Biochemist: The target is an HTH cro/C1-type domain-containing protein: MSETISPFDAGQTDNRKQLGAFLRARRESLDPNRLGLPRMRQRRTPGLRREEVAQLADVGITWYTWLEQGRAIQASAKTLSAIAHALQCNEAETHHLFRLAGQSLPAGARHDGCEKLSPYGQRLLDQLDPLPAIISNARFDILGFNRAYCLLMGVDLATLPPEDRNCIYLAFTHEQWRASQLDWDDIMPKMVALFRAQMAEHLGDPVWEQQLARYLSVSEDFRALWERHEVRSIDNNVKRFLHPQVGEMSLRQNNWWSAPRNGDRMLVYIPADEQSERRLQLLTGGAE

The starting minibinder is: GRRNPLTFKEIGGEKIVLLTVSLNNEDELKDSDYVAEKIIKAFRIMEKEDEKLKGLKIIIIYTN

Folding the sequences together gives this model.
């Protein structure tokens, strides 16, 4: 036998197989058993089931199964976006998914960073009171915040221009914001390193470049940390805050994301000990 | 489209909120369960006040 497959045909088949493998890997990576979570009476199951992905993406289970198997079937950009959402794909993973499927990512997906919080996001933040909470994007812009968070930081974020509501900007330019964080010297190198890593996923994006230029222009401390090029691990989710009225509070971070996982997150602070809980209650007026 | 971490999507006529929380240790599990209960309660309150959320399904995935 001497018949050979066309290089173009082999390339298309390879892309379909890679897409199927990617989908399966992402689906299996969401496995609660692999995450060490099922201590309840619920069954241990491998990740998301194909039928759950199919339901979330509004496609037939047979069709989705064929997609995972690498069959020659067509997926619309809308369907691919829904699948990426169901699989918790970040921006880079979503780009990879679209590329393997031979589709162009809709232009709005990269430049439509959320500048405005949905009404439901703000309602959720308000309901978390007295727990301090914010919603932020990958650039550390504060998209939403609750009363308890403003009390914790000693800054009424609503009085600031929207372009200044940013965790990095405030940490380097706002004296009270900086002073409220006892571990500033340890935290800020980690945040600068994280910003650098996230910016690398957005090379050539003028919004990211402009934001970096702003930080460099307004803070010698930021420039010094940026020029160190450090890589630091984040091992501890406890942050210490100093409030002039109630004193020191140790609060644990609890981070939540919606799908796709694109760096937008809700951060909730939880008192780490009884003294911190009492001080937070004094601060927020929930001392009953 | 506009995306943020706490919007819902309508899929197949069902309204779904899909949330992910990171877990690195047992203490984070307790924190995450505590916050999850508050999030569910908050969405149930919103569901009662907003017809657009009627029948909302909430899926929470714990991940490393």
């Amino acid at each position: 036998m001497s018949e050979t497959i066309s290089p173009f045909d082999a390339g298309q088949t390879d892309n379909r197989k890679q897409l199927g493998a990617f989908l399966r890997a992402r689906r299996e990576s969401l496995d609660p058993n692999r995450l060490g979570l099922p201590r309840m009476r619920q069954r241990r199951t491998p990740g998301l089931r194909r039928e759950e992905v199919a339901q979330l993406a509004d496609v037939g289970i047979t069709w989705y199964t064929w997609l995972e198997q690498g069959r020659a079937i067509q997926a619309s950009a809308k369907t691919l976006s829904a699948i990426a959402h169901a699989l918790q794909c970040n921006e880079a993973e979503t780009h990879h998914l679209f590329r393997l499927a031979g589709q162009s990512l809709p232009a709005g997906a990269r430049h439509d960073g959320c500048e405005k919080l949905s009404p439901y996001g703000q309602r959720l933040l308000d309901q978390l009171d007295p727990l301090p909470a914010i919603i932020s994007n990958a650039r550390f812009d504060i998209l939403g915040f609750n009363r308890a968070y403003c009390l914790l930081m000693g800054v009424d974020l609503a009085t600031l221009p929207p372009e200044d509501r940013n965790c990095i900007y405030l940490a380097f330019t706002h004296e009270q914001w900086r002073a409220s964080q006892l571990d500033w010297d340890d935290i800020m190198p980690k945040m600068v390193a994280l910003f650098r890593a996230q910016m690398a996923e957005h090379l050539g994006d003028p919004v990211w470049e402009q934001q970096l230029a702003r930080y460099l222009s307004v803070s010698e401390d930021f420039r010094a940390l940026w020029e160190r090029h450090e890589v630091r691990s984040i091992d501890n989710n406890v942050k210490r805050f100093l409030h002039p009225q109630v004193g020191e509070m140790s609060l644990r971070q609890n981070n939540w994301w919606s799908a796709p996982r694109n760096g937008d997150r809700m951060l909730v602070y939880i008192p780490a000990d009884e003294q911190s809980e009492r001080r937070l209650q004094l601060l927020t007026g929930g001392a009953e | 489209g506009r995306r943020n971490p706490l919007t819902f999507k309508e899929i197949g006529g069902e309204k779904i909120v899909l949330l992910t929380v990171s877990l690195n240790n047992e203490d984070e599990l307790k924190d995450s369960d505590y916050v999850a209960e508050k999030i569910i309660k908050a969405f149930r309150i919103m569901e009662k006040e907003d017809e657009k959320l009627k029948g909302l399904k909430i899926i929470i995935i714990y991940t490393n």

Structural biologist: Every structure and binding outcome here comes from computation rather than measurement.

Biochemist: Does swapping L18K/M46L into the binder help or hurt?

Structural biologist: Neither, by prediction, so the starting design remains our reference. Strand position 18 keeps its packing and backbone hydrogen bond with target A259. On the helix, leucine retains methionine's contacts with target Y120 and R123 but loses L124, and the pose shifts.

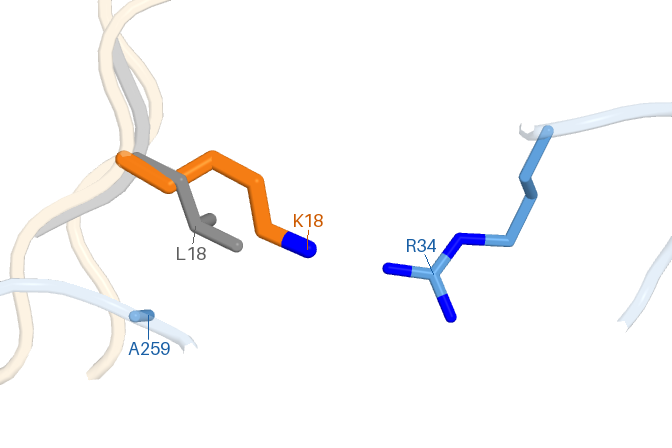
L18K near target R34 and A259, with the old binder overlaid on the new pose (old side chain gray, new orange, target blue). Dashes in these pictures mark polar contacts in a single prediction; the description keeps to bonds found in a majority of the models.

Biochemist: Is I45H an upgrade or a downgrade?

Structural biologist: A sideways move in predicted binding. This helix isoleucine only grazes target R123 and Q127. Histidine settles against Q127, but other contacts come and go, and the reference stays.

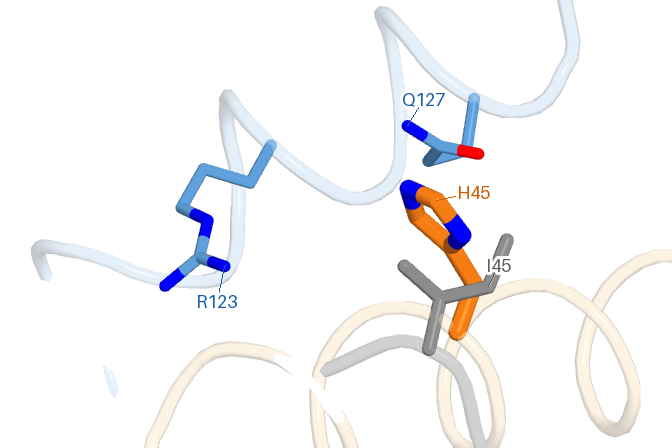
I45H beside target R123 and Q127.

Biochemist: What's the verdict on N4D/V21T?

Structural biologist: Favourable: modelled binding improves, making this the reference. Loop position 4 goes from touching target S118 to hydrogen bonding with it. At strand position 21, threonine keeps valine's branched shape and contact with target W256, while adding a hydrogen bond to the N255 backbone. Either swap could be responsible.

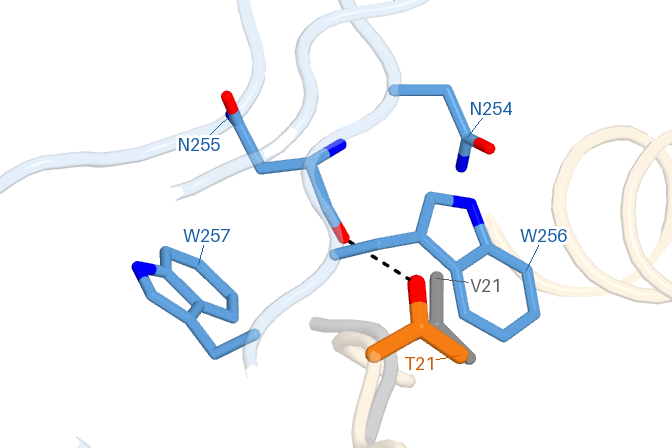
V21T beside target N254, N255, W256 and W257.

Biochemist: Does P5I help or hurt?

Structural biologist: It helps predicted binding and is carried forward. Proline, on the first strand, touches target L117 and makes a backbone hydrogen bond to S258. Isoleucine instead lies against target I135 and R265, where a larger nonpolar side chain may fit better.

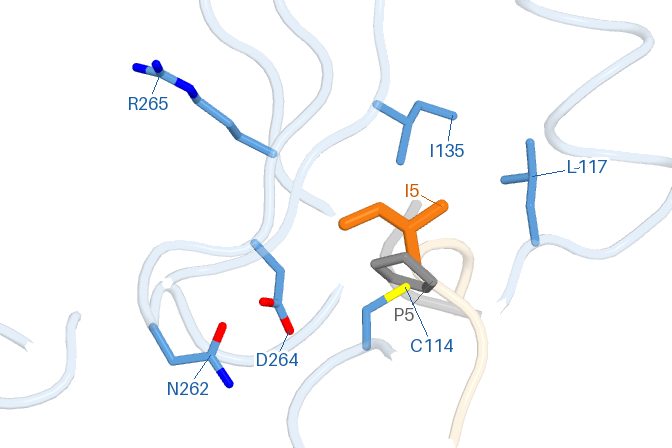
P5I among target L117, I135 and R265.

Biochemist: Is T21S/L29F a step up or down?

Structural biologist: A predicted step down, so both are dropped. Serine keeps the contacts with target N255 and W256 but lacks threonine's methyl group. On the helix, leucine skims target R41 and R44, whereas phenylalanine rests on R39. Binder K9 also loses its hydrogen bond to target H85. This round can't assign blame to either swap.

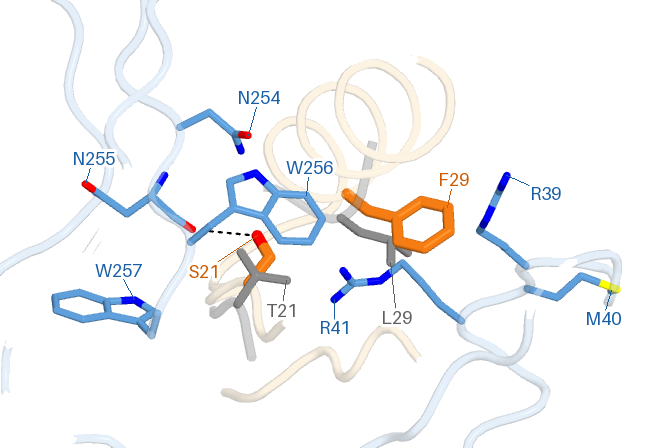
T21S/L29F with target R39, R41, N255 and W256.

Biochemist: How does K9R fare?

Structural biologist: Neutral: expected binding is about unchanged, so lysine stays. It lies against target H85 and hydrogen bonds to it, while arginine only brushes L56 and P260. That suggests the H85 bond is dispensable.

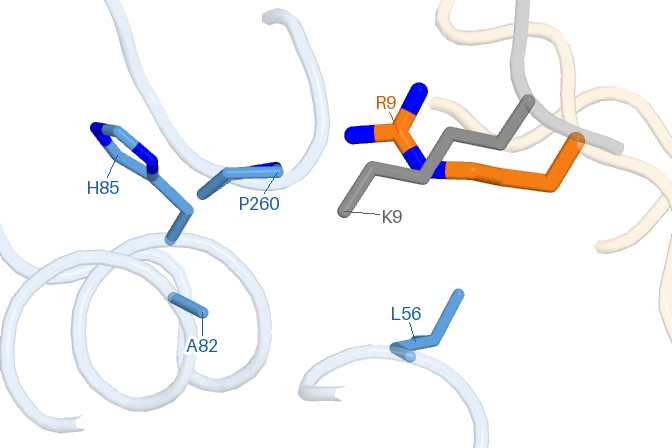
K9R near target L56, H85 and P260.

Biochemist: Does D4E/D33E hurt or help?

Structural biologist: Neither, as modelled, and the reference holds. The longer glutamate at position 4 trades the hydrogen bond to target S118 for packing against K116 and S118. Helix position 33 loses its faint contact with target R44. A new salt bridge from binder R3 to target E115 may compensate.

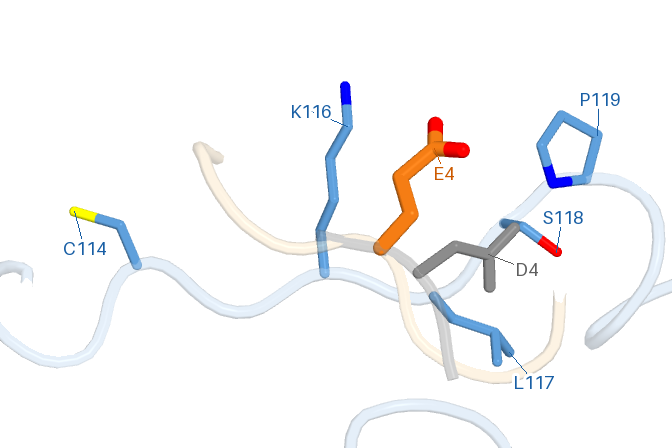
D4E beside target K116 and S118.

Biochemist: Upgrade or downgrade for I61M?

Structural biologist: Computed binding moves sideways, so isoleucine stays. Both side chains reach from the third strand to target L30 and P32, with methionine exchanging Q88 for L48. This nonpolar patch seems to accept either shape.

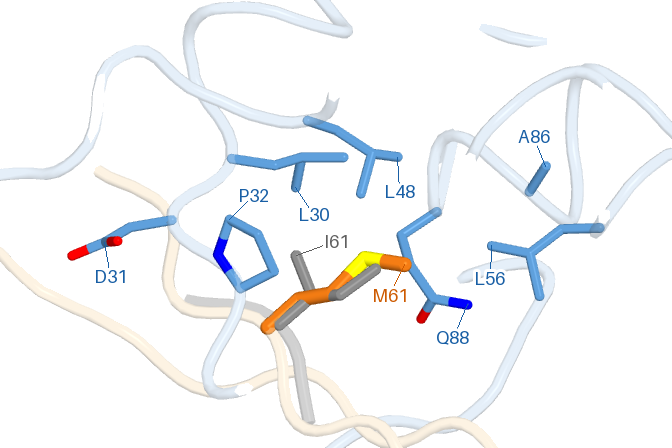
I61M among target L30, P32, L48 and Q88.

Biochemist: And the verdict on I59A?

Structural biologist: Neutral for predicted binding, and not kept. This strand isoleucine hardly reaches target N33 and L56, and alanine is just as marginal near G36 and L37. There is probably little packing to lose here.

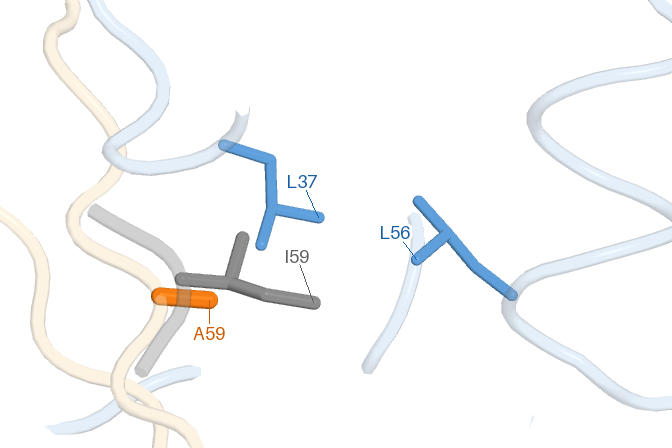
I59A near target L37 and L56.

Biochemist: Does D50R help or hurt?

Structural biologist: It hurts predicted binding badly and is discarded. The loop aspartate sits against target Y120 and hydrogen bonds to it. With arginine, the binder can't be placed reliably, so its contacts are unknown. A long, positive side chain might disrupt that bond or repel nearby target R123.

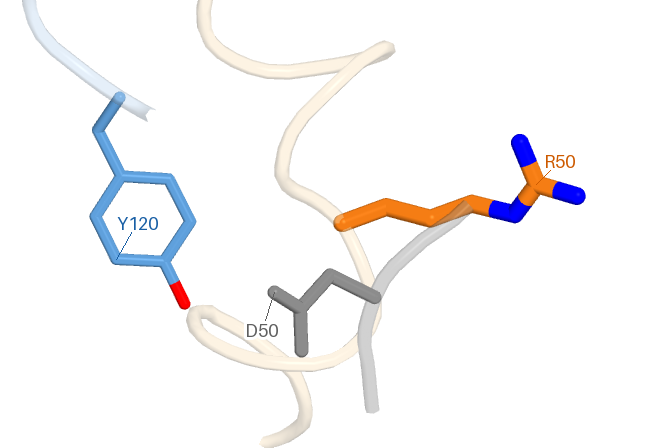
D50R near target Y120, with the variant overlaid on the earlier design's pose.

Biochemist: Is R3K an upgrade or a downgrade?

Structural biologist: Neither, the prediction says, so arginine remains. It skirts several target residues, including N262 and D264, which lysine also just reaches. Keeping the charge at a loosely engaged loop position plausibly changes little.

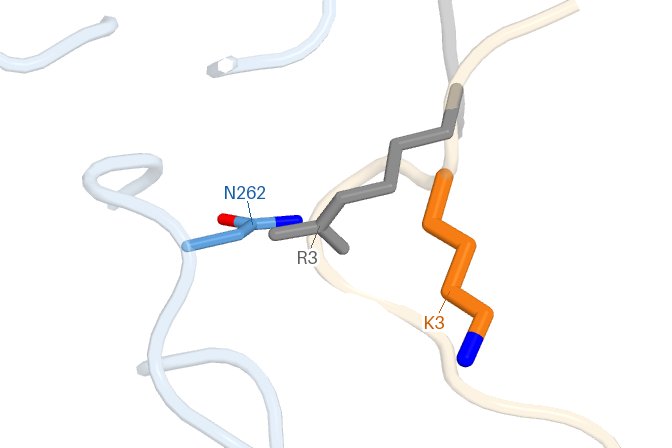
R3K near target N262, with the old binder overlaid on the new pose.

Biochemist: What's the call on A42L/I60V?

Structural biologist: Unfavourable, with weaker predicted binding, so neither is kept. On the helix, alanine touches target Q127, and leucine adds R123 and L124. The smaller valine at strand position 60 preserves the backbone bond with target N33 and contact with W256. However, binder V35 loses target I270, and binder I39 loses target M266. Leucine's bulk may unsettle the helix, but the swaps aren't tested separately.

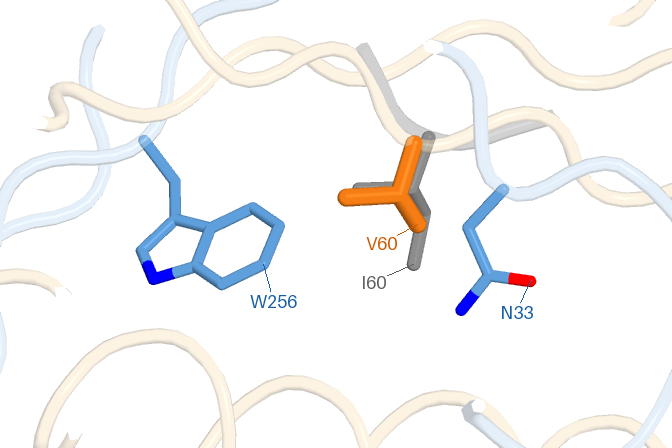
I60V with target N33 and W256.

Biochemist: Does R2Y hurt or help?

Structural biologist: Neither in computed binding, and the reference stands. The loop arginine contacts target H111 and D112, while tyrosine lies along K116, S118 and P119, apparently an even trade.

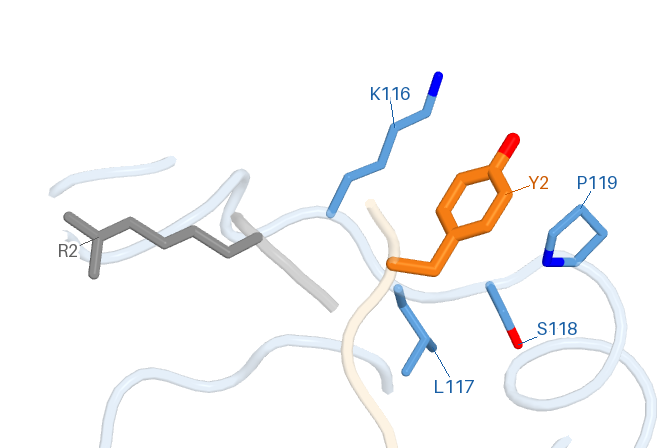
R2Y near target K116, S118 and P119, with the old binder overlaid on the new pose.

Biochemist: Is D27E a step up or down?

Structural biologist: A predicted step up, and it becomes the reference. Neither acid at this helix position makes a lasting target contact, so local contacts don't explain it. The pose shifts: binder R2 gains a salt bridge to target E93 and a hydrogen bond to the Q88 backbone, though it nears positively charged R26. Binder D4 loses its bond to target S118.

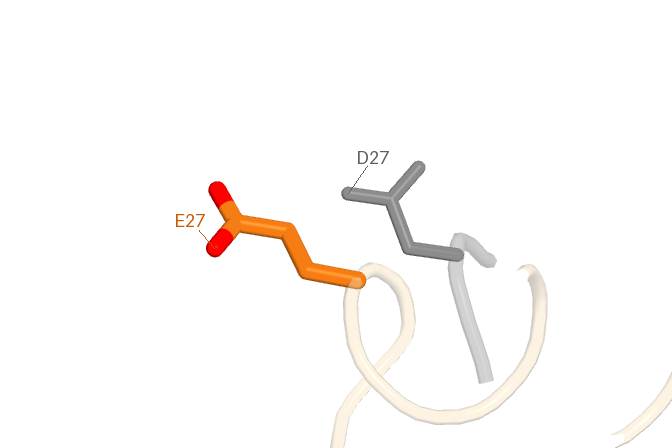
D27E, with no target residue close enough to draw.

Biochemist: What's the verdict on A36M?

Structural biologist: Unfavourable: modelled binding weakens, so alanine stays. Both residues touch target W256 from the helix, but with methionine the pose shifts and binder R2 loses its bonds to target Q88 and E93. Space beside the tryptophan may be limited.

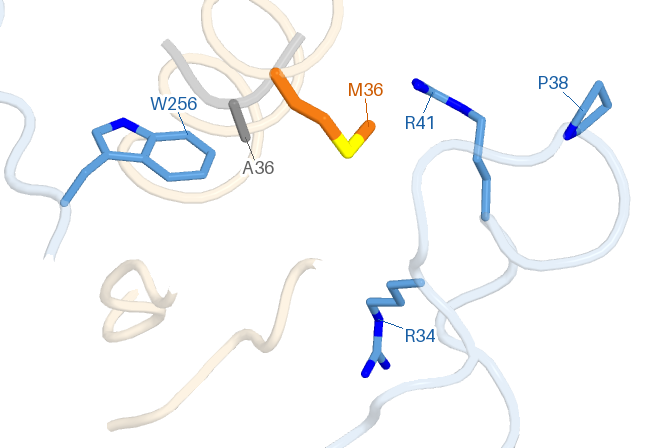
A36M near target R34, P38, R41 and W256.

Biochemist: Which design is best overall?

Structural biologist: The one carrying N4D/P5I/V21T/D27E, predicted to bind far better than the start: GRRDILTFKEIGGEKIVLLTTSLNNEEELKDSDYVAEKIIKAFRIMEKEDEKLKGLKIIIIYTN

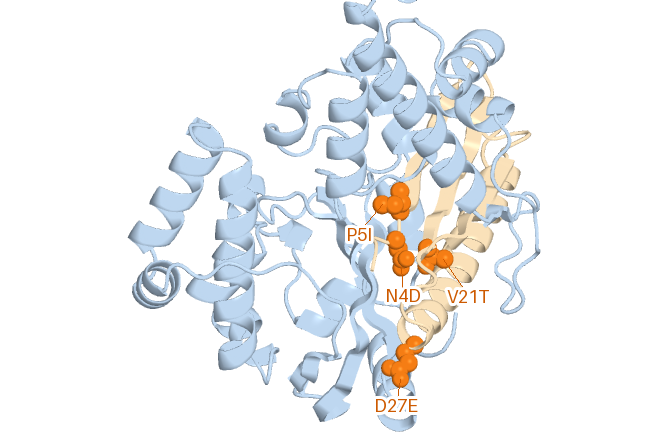
The final complex, with the target pale blue, the binder pale orange and changed side chains as orange spheres.

Biochemist: What does this target want from a binder?

Structural biologist: The predictions favour a nonpolar core, with binder L6, L19, V35, A36 and I39 around target W256, and binder I61 or a methionine against target L30 and P32. Polar links surround it: binder D31, D50 and R2 form salt bridges with target R252, R123 and E93, respectively, and backbone bonds engage target W257, N33 and D31.

On the binder, they favour isoleucine at 5, glutamate at 27, and aspartate at 4 together with threonine at 21, although contacts change with the pose: I5 ends up against target Q88, A259 and P260. They argue most strongly against arginine at 50, and also against methionine at 36 and the combinations T21S/L29F and A42L/I60V.